# Charge and fit at the surface of a DUF2255 family protein

## The target and its site

The target is a DUF2255 family protein from a Chloroflexota bacterium, and the sequence used here may be one domain of it. Every structure and every binding outcome below is computed, and none has been measured.

Target sequence: MTERFPADIQALLAQAEEIEIVTSEHDQGPRHVTIIWPVVDDQGHVLVRSVRGTRGRWFREAVANPSVAILVDGREIPATALVATDEERVAAASRGYRSKYPPGPSVDAMLRDRVLGTTLELVPR

Starting binder, a 64-residue minibinder: SRELLEKLYDHLEKGIDEDLPFFAKNIPGFKEIAASSLSDAEKRRALMDILAELREKVEKEEAQ

Computed backbone of the complex, before any changes:
């Protein structure tokens, strides 16, 4: 089932410079909250990427346990994290980072080949 | 060093106010950014820019 977040949630995520993602290794484990940069593409896909690549704990936890949550605008929104295996979603995330954030070394780091494989899509849960 | 870089990312992902002495010691320009009128998100982006440059140096050294 290909679901999209409601339009108001998409707008919050598109406008927010930062959000928090809540991850854990498993449902009964400690929850970790990490500040990350979200982008929303022109089809409403919510995409995130680990600038640290696989060294990012939130990324490793989201892969191990896809039951995550988004903290934005005082809200906790349940989500499922899906590894983006297709080149189009990876490219869409890169276009989103390039257009949403000011040019500079931190955005450039998000666009490097070595981190492209850590692109996740977040979908409603 | 890679270890220092990863510790800086760890702290920055938790929030700027998590370990101010650690940031001040290890990030050039931290005090000026922290004292600025920028929002927290803008401050974090400025610090992430500095870390991205440090990361480039670390990765260059690792490739040699």
């Amino acid at each position: 089932m290909t679901e999209r977040f409601p339009a108001d949630i998409q707008a919050l995520l598109a406008q927010a410079e930062e959000i928090e993602i809540v991850t854990s290794e498993h449902d009964q484990g400690p929850r970790h909250v990490t500040i990350i940069w979200p982008v929303v593409d022109d089809q409403g896909h919510v995409l995130v990427r680990s600038v640290r690549g696989t060294r990012g704990r939130w990324f490793r936890e989201a892969v191990a346990n896809p039951s995550v949550a988004i903290l934005v605008d005082g809200r906790e929104i349940p989500a499922t994290a899906l590894v983006a295996t297709d080149e189009e979603r990876v490219a869409a995330a890169s276009r989103g980072y390039r257009s949403k954030y000011p040019p500079g070394p931190s955005v450039d780091a998000m666009l490097r080949d070595r981190v492209l494989g850590t692109t996740l899509e977040l979908v409603p849960r | 060093s890679r270890e220092l870089l990863e510790k800086l990312y760890d702290h920055l992902e938790k929030g700027i106010d998590e370990d101010l002495p650690f940031f001040a010691k290890n990030i050039p320009g931290f005090k000026e950014i922290a004292a600025s009128s920028l929002s927290d998100a803008e401050k974090r982006r400025a610090l992430m820019d500095i870390l991205a440059e440090l990361r480039e140096k670390v990765e260059k050294e690792e490739a040699q």

The site on the target is strongly charged. Loop residues Glu17 and Glu18 form an acidic patch beside the strand residues Val33, Thr34 and Ile35. Arg52 and Arg55 make a basic patch, and Arg112 and Arg114 make another. Between these lie less polar surfaces: Trp37, Pro102 and Pro105, with Ser106 alongside.

The starting binder meets this site with two helices. On helix 1, Glu6, Asp10 and Glu13 form salt bridges with the target's Arg52, and Glu6 also reaches Arg55. On helix 4, Arg44 and Arg45 pair with the target's Glu18 and Glu17, Asp49 hydrogen-bonds to Ser106, and Glu56 and Glu59 pair with Arg112 and Arg114. The starting binder is the first incumbent.

## The charged faces of helices 1 and 4

Trial 1 makes two swaps, Asp10Thr on helix 1 and Arg45Trp on helix 4. On a quick pass, the pair seems to hurt predicted binding badly, and the incumbent stays. In the incumbent, Asp10 forms a salt bridge with the target's Arg52, while Arg45 forms one with Glu17 and lies against Trp37 and Pro102. The variant yields no binding pose reliable enough to read new contacts from. A likely reason is lost charge, since neither threonine nor tryptophan can form a salt bridge.

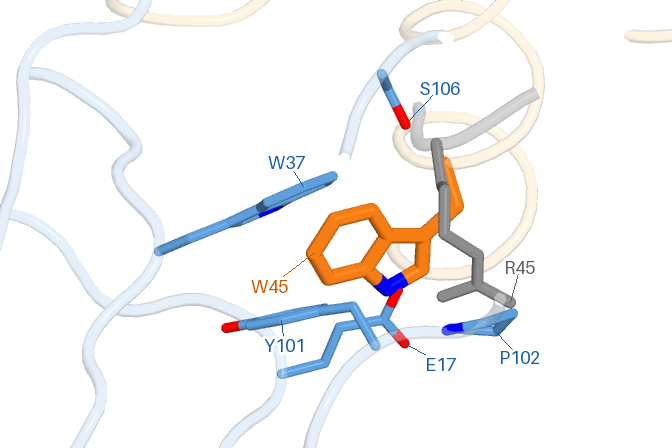
Close-up of Arg45Trp laid onto the earlier design's pose, with the old side chain gray, the new one orange and the target's Glu17, Trp37, Tyr101, Pro102 and Ser106 blue. These views use one predicted model apiece and draw its polar contacts as dashes; the text counts only contacts that most of the models share.

Trial 2 swaps two more helix 4 residues, Arg44Lys and Glu59Lys. The variant loses a great deal of predicted affinity, so the incumbent is kept. Arg44 pairs with the target's Glu18 and rests on Ile35, and Glu59 pairs with Arg114. Again the model settles on no trustworthy pose. Lysine keeps the positive charge at position 44, so the likelier problem is position 59, where it sets positive against positive, although the trial cannot separate the two.

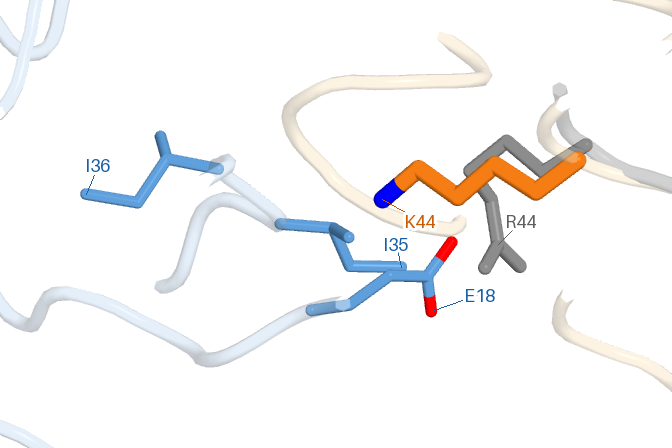
Close-up of Arg44Lys laid onto the earlier design's pose, with the target's Glu18, Ile35 and Ile36.

Trial 3 combines Arg45Met with Glu59Gln. Set against the incumbent, it is predicted to underperform by a wide margin, and it is dropped. The contacts at stake are Arg45 with the target's Glu17, Trp37 and Pro102, and Glu59 with Arg114. The prediction offers no dependable replacement for them. Both new side chains are uncharged, which probably leaves the target's Glu17 and Arg114 without their partners.

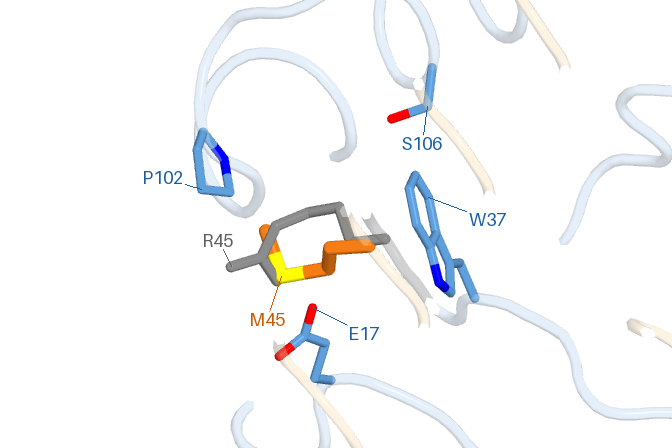
Close-up of Arg45Met laid onto the earlier design's pose, with the target's Glu17, Trp37, Pro102 and Ser106.

Trial 4 returns to the positions of trial 1 with Asp10Gly and Arg45Ile. The pair seems to hurt predicted binding severely, and the incumbent stands. Glycine has no side chain to offer the target's Arg52, and isoleucine has no charge to offer Glu17. No pose emerges with enough confidence to show what replaces those salt bridges. Their loss is a plausible cause, with the share of each swap unknown.

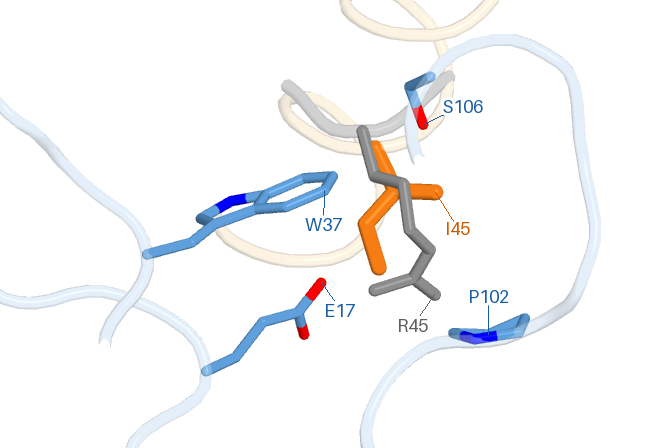
Close-up of Arg45Ile laid onto the earlier design's pose, with the target's Glu17, Trp37, Pro102 and Ser106.

## The middle of helix 4 and the loop before it

Trial 5 swaps Met48Leu and Glu53Lys, both on helix 4. The variant gains predicted affinity and becomes the incumbent. Met48 only grazes the target's Val51 and Ser106, whereas Leu48 settles against Trp37. Residue 53 lies against Pro105 both before and after, and the binder's Glu6 now also rests on Arg55. Leucine's nonpolar side chain plausibly suits the aromatic Trp37, but the lysine may contribute too.

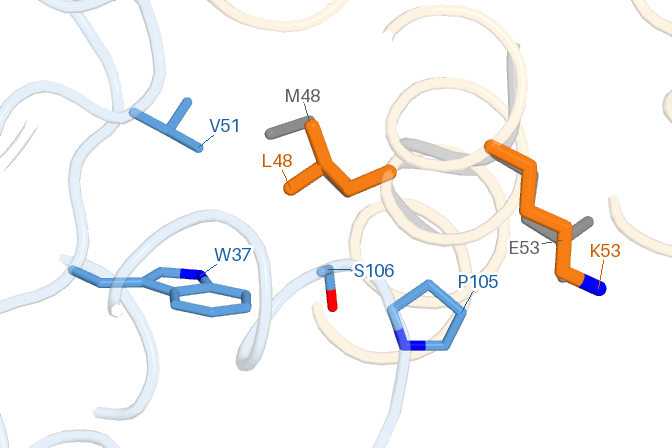
Close-up of Met48Leu and Glu53Lys, with the target's Trp37, Val51, Pro105 and Ser106.

Trial 6 swaps Leu38Lys in the loop before helix 4 and Asp40Lys at the start of that helix. Set against the incumbent, this variant is predicted to do better, and it takes over. Neither residue has a lasting contact with the target before or after, and Glu6 even gives up its packing against the target's Arg55. The contacts therefore do not explain the gain. Replacing a leucine that does not touch the target with a soluble lysine may help the binder itself.

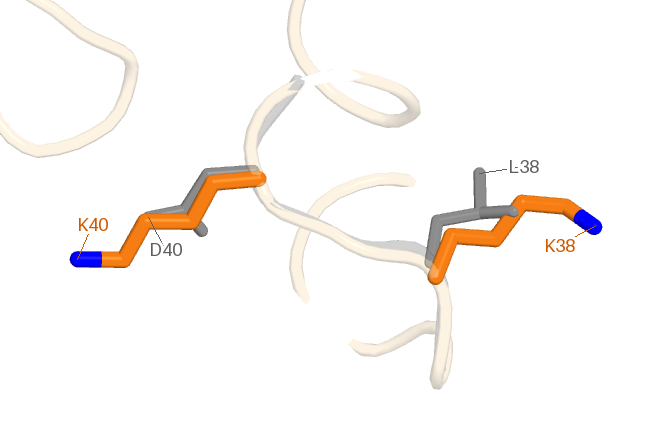
Close-up of Leu38Lys and Asp40Lys, where no target residue is close enough to be drawn.

Trial 7 pairs Lys25Glu on helix 2 with Arg55Tyr on helix 4. The pair seems to hurt predicted binding badly, and the incumbent remains. Residue 25 stays clear of the target throughout. Arg55 of the binder hydrogen-bonds to the backbone of the target's Val51, despite sitting near the like-charged Arg114; Tyr55 loses that bond and only brushes Arg55 and Arg114 of the target. On helix 1, Glu6 loses its backbone hydrogen bond to Arg52, and Glu13 no longer packs against that residue. The lost bond to Val51 is a reasonable suspect, though Lys25Glu is not excluded.

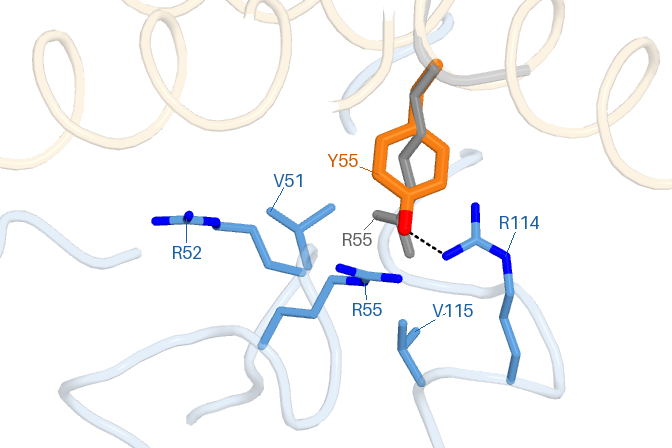
Close-up of Arg55Tyr, with the target's Val51, Arg52, Arg55, Arg114 and Val115.

## Helix 1 at the arginines, helix 4 at the acidic loop

Trial 8 swaps Glu6Tyr on helix 1 and Ala41Asn on helix 4. The variant loses much of its predicted affinity, and the incumbent is retained. Glu6 forms salt bridges with the target's Arg52 and Arg55, and Ala41 sits against Glu17 and Glu18. The new complex is too uncertain to read. Tyrosine carries no negative charge for the two arginines, which may account for much of the loss.

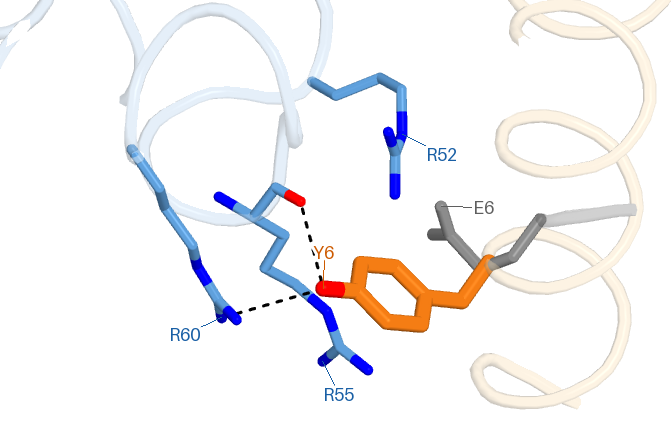
Close-up of Glu6Tyr, with the target's Arg52, Arg55 and Arg60.

Trial 9 makes two helix 4 swaps, Ala41Phe and Asp49Glu. Set against the incumbent, it is predicted to fall far short, and it is set aside. Locally little changes: Phe41 still lies on the target's Glu17 and Glu18, and Glu49 keeps the hydrogen bonds to Ser106 and the packing on Pro105. The differences lie elsewhere, as Arg45 leaves Trp37, the binder's Arg55 gives up its bond to the Val51 backbone, and Glu59 replaces Glu56 as the partner of Arg112. Both new side chains are larger, so crowding is possible, but the contacts do not settle it.

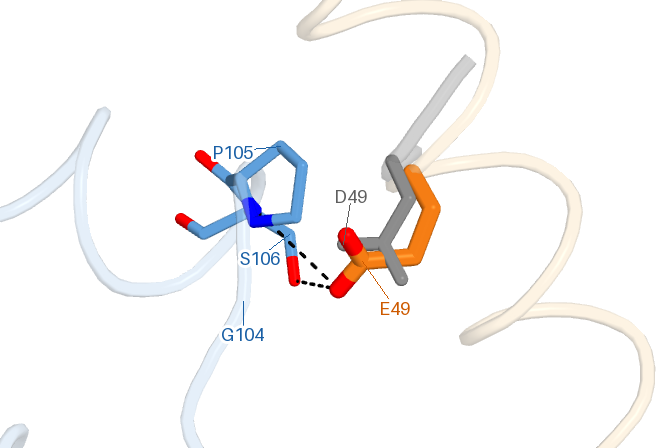
Close-up of Asp49Glu, with the target's Gly104, Pro105 and Ser106.

Trial 10 joins Glu13Leu on helix 1 with Arg44Met on helix 4. The pair seems to hurt predicted binding severely, and the incumbent holds. Glu13 forms a salt bridge with the target's Arg52, packs on Thr34 and shares a backbone-to-backbone hydrogen bond with Ile35. Arg44 pairs with Glu18 and also bonds to the backbone of Ile35. No credible pose shows what follows. Each swap removes a charge that faces its opposite, a likely cost at both places.

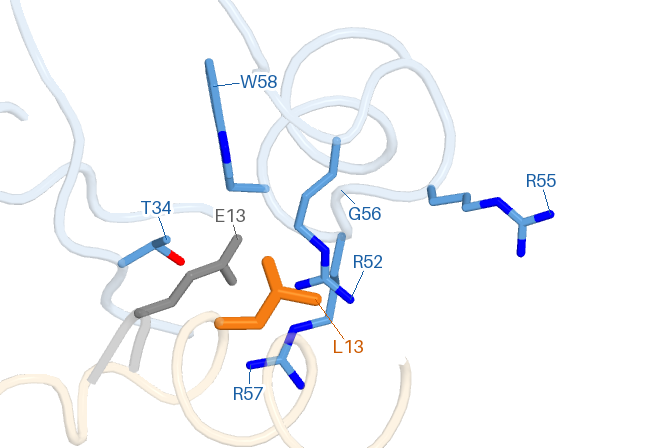
Close-up of Glu13Leu laid onto the earlier design's pose, with the target's Thr34, Arg52, Arg55, Gly56, Arg57 and Trp58.

## Helices 2 and 3, and the edges of the contact

Trial 11 swaps Leu20Lys on helix 2 and Ala34Asp on helix 3. The variant gains predicted affinity and becomes the incumbent. Neither position holds a lasting contact with the target in either version, and no other contact changes, so the interface offers no explanation. Both swaps bring in charged side chains, which may suit positions away from the target.

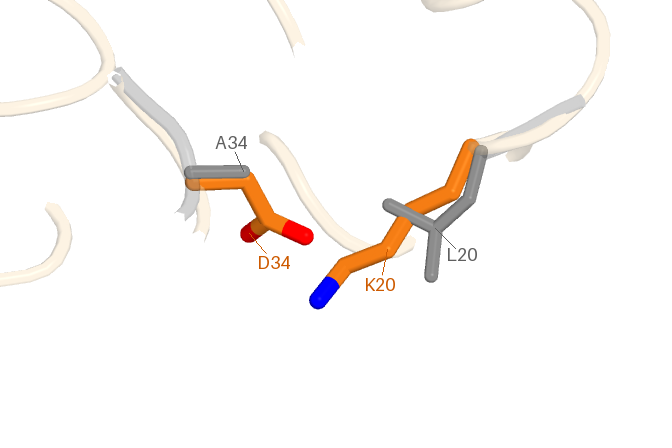
Close-up of Leu20Lys and Ala34Asp, where no target residue is close enough to be drawn.

Trial 12 swaps Lys14Leu on helix 1 and Arg45Ala on helix 4. Set against the incumbent, it is predicted to do far worse, and it goes no further. Lys14 makes only slight contact with the target's Ile35, while Arg45 has its salt bridge with Glu17 and its packing on Trp37 and Pro102. The variant's pose cannot be trusted. Alanine is both short and uncharged, so it probably replaces neither role of Arg45.

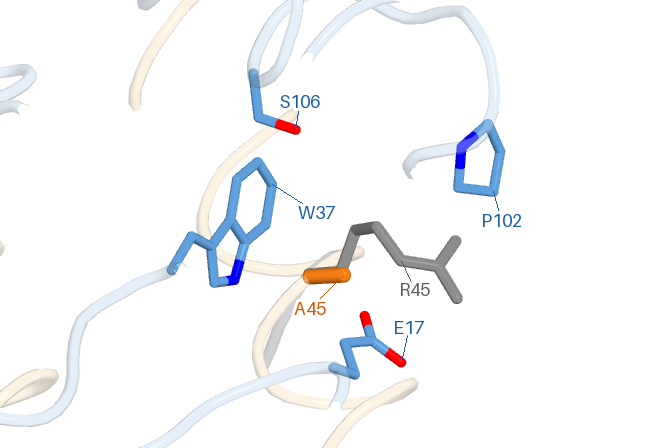
Close-up of Arg45Ala laid onto the earlier design's pose, with the target's Glu17, Trp37, Pro102 and Ser106.

Trial 13 makes two loop swaps, Asp19Lys and Lys38Leu, the second restoring the starting residue. Together they seem to hurt predicted binding badly, and the incumbent stays. Lys19 does gain a salt bridge with the target's Glu20 and packs on Ile35, while residue 38 remains out of contact. But the whole pose shifts: Asp10 and Asp17 pick up salt bridges with Arg55 and Arg52, while Arg2 leaves Arg55 and Glu6 loses its backbone bond to Arg52. New charge pairs evidently do not guarantee a better prediction, and the contacts alone do not show why this one falls.

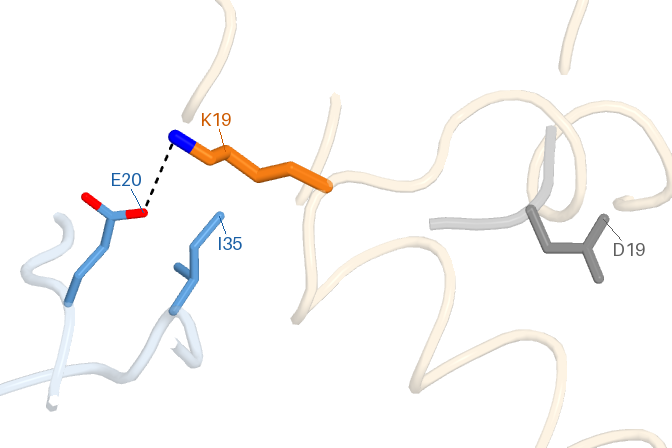
Close-up of Asp19Lys, with the old binder laid onto the new pose and the target's Glu20 and Ile35.

## Helix 1's inner side and the start of helix 4

Trial 14 swaps Leu12Ile on helix 1 and Glu42Gln on helix 4. The variant keeps its predicted affinity, and the incumbent is not replaced. Residue 12 still skims the target's Ile35, and residue 42 still skims Glu17. Nearby, Arg45 trades its salt bridge with Glu17 and its packing on Pro102 for hydrogen bonds to Ser106 and to the backbones of Pro102 and Pro103. Those new bonds may offset what is lost.

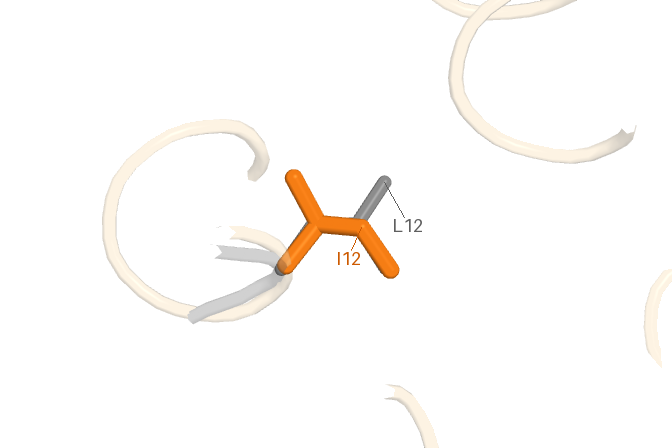
Close-up of Leu12Ile, where no target residue is close enough to be drawn.

Trial 15 swaps Asp10Gln on helix 1 and Ala41Pro on helix 4. Set against the incumbent, it is predicted to match it, so the incumbent stays. Gln10 loses the salt bridge with the target's Arg52 but still packs against it, and Pro41 keeps the contact with Glu17 and Glu18. Glu6 also loses its backbone bond to Arg52, and Glu13 its packing there, just as in trial 7, so those two losses alone need not be costly. Glutamine's length and polarity may partly make up for the missing charge.

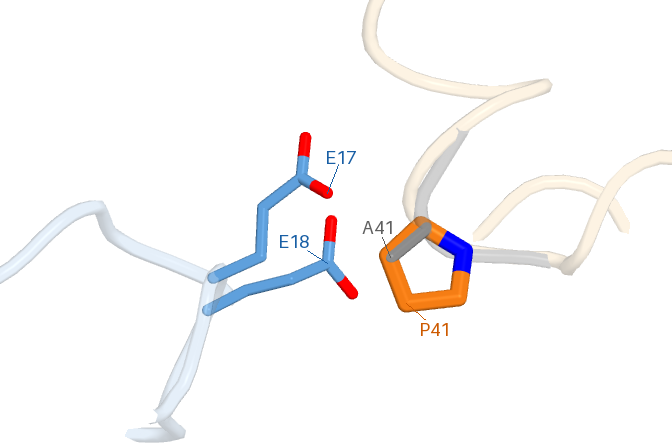
Close-up of Ala41Pro, with the target's Glu17 and Glu18.

Trial 16 swaps Ala41Lys and Leu48Phe, both on helix 4. The pair seems to hurt predicted binding badly, and the incumbent is unchanged. Lys41 touches only Glu18 of the target, without a recorded salt bridge. Phe48 loses Trp37 and instead makes a backbone hydrogen bond to Ser106. Arg45 gives up its salt bridge with Glu17 and its packing on Pro102, gaining a bond to the Pro102 backbone. Phenylalanine's bulk may disturb the fit beside Trp37, though Lys41 may share the blame.

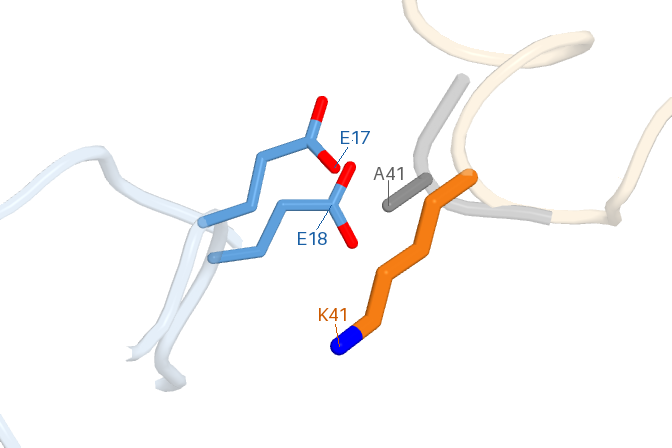
Close-up of Ala41Lys, with the target's Glu17 and Glu18.

## The final design

The best design overall is the one from trial 11. It carries Leu20Lys, Ala34Asp, Leu38Lys, Asp40Lys, Met48Leu and Glu53Lys, and it is predicted to bind far better than the start, with a confident modelled interface.

Final design: SRELLEKLYDHLEKGIDEDKPFFAKNIPGFKEIDASSKSKAEKRRALLDILAKLREKVEKEEAQ

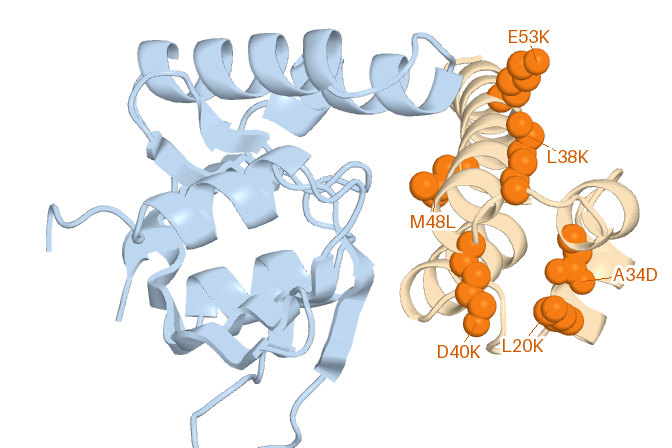
The whole final complex, with the target pale blue, the binder pale orange and the side chains that differ from the start shown as orange spheres.

## What this target wants from a binder

The predictions favor a binder whose charges mirror the target's. Facing Arg52 and Arg55, they favor acidic side chains at positions 6 and 13 of helix 1; position 10 is more forgiving, since glutamine there holds its own in trial 15. Facing Glu17 and Glu18, they favor arginine at 45 and 44. All four uncharged replacements at 45 fare far worse, though always with a partner swap, and the lysine tried at 44 is clouded by its partner at 59. Facing Arg112 and Arg114, they favor glutamate at 59, where both lysine and glutamine appear in poor variants.

Between the charges, the predictions favor leucine at 48 against Trp37, and they give reason to keep Asp49 near Ser106 and Arg55 near the Val51 backbone. At 41, small alanine or compact proline is tolerated, while asparagine, phenylalanine and lysine appear only in variants that fall far behind. Away from the target, charged residues at 20, 34, 38 and 40 accompany predicted gains that the contacts do not explain.

What to avoid, on this evidence, is giving up a charge that faces its opposite, placing like charges together, or adding bulk beside Trp37. Because every trial changes two residues at once, these lessons are best tested one swap at a time.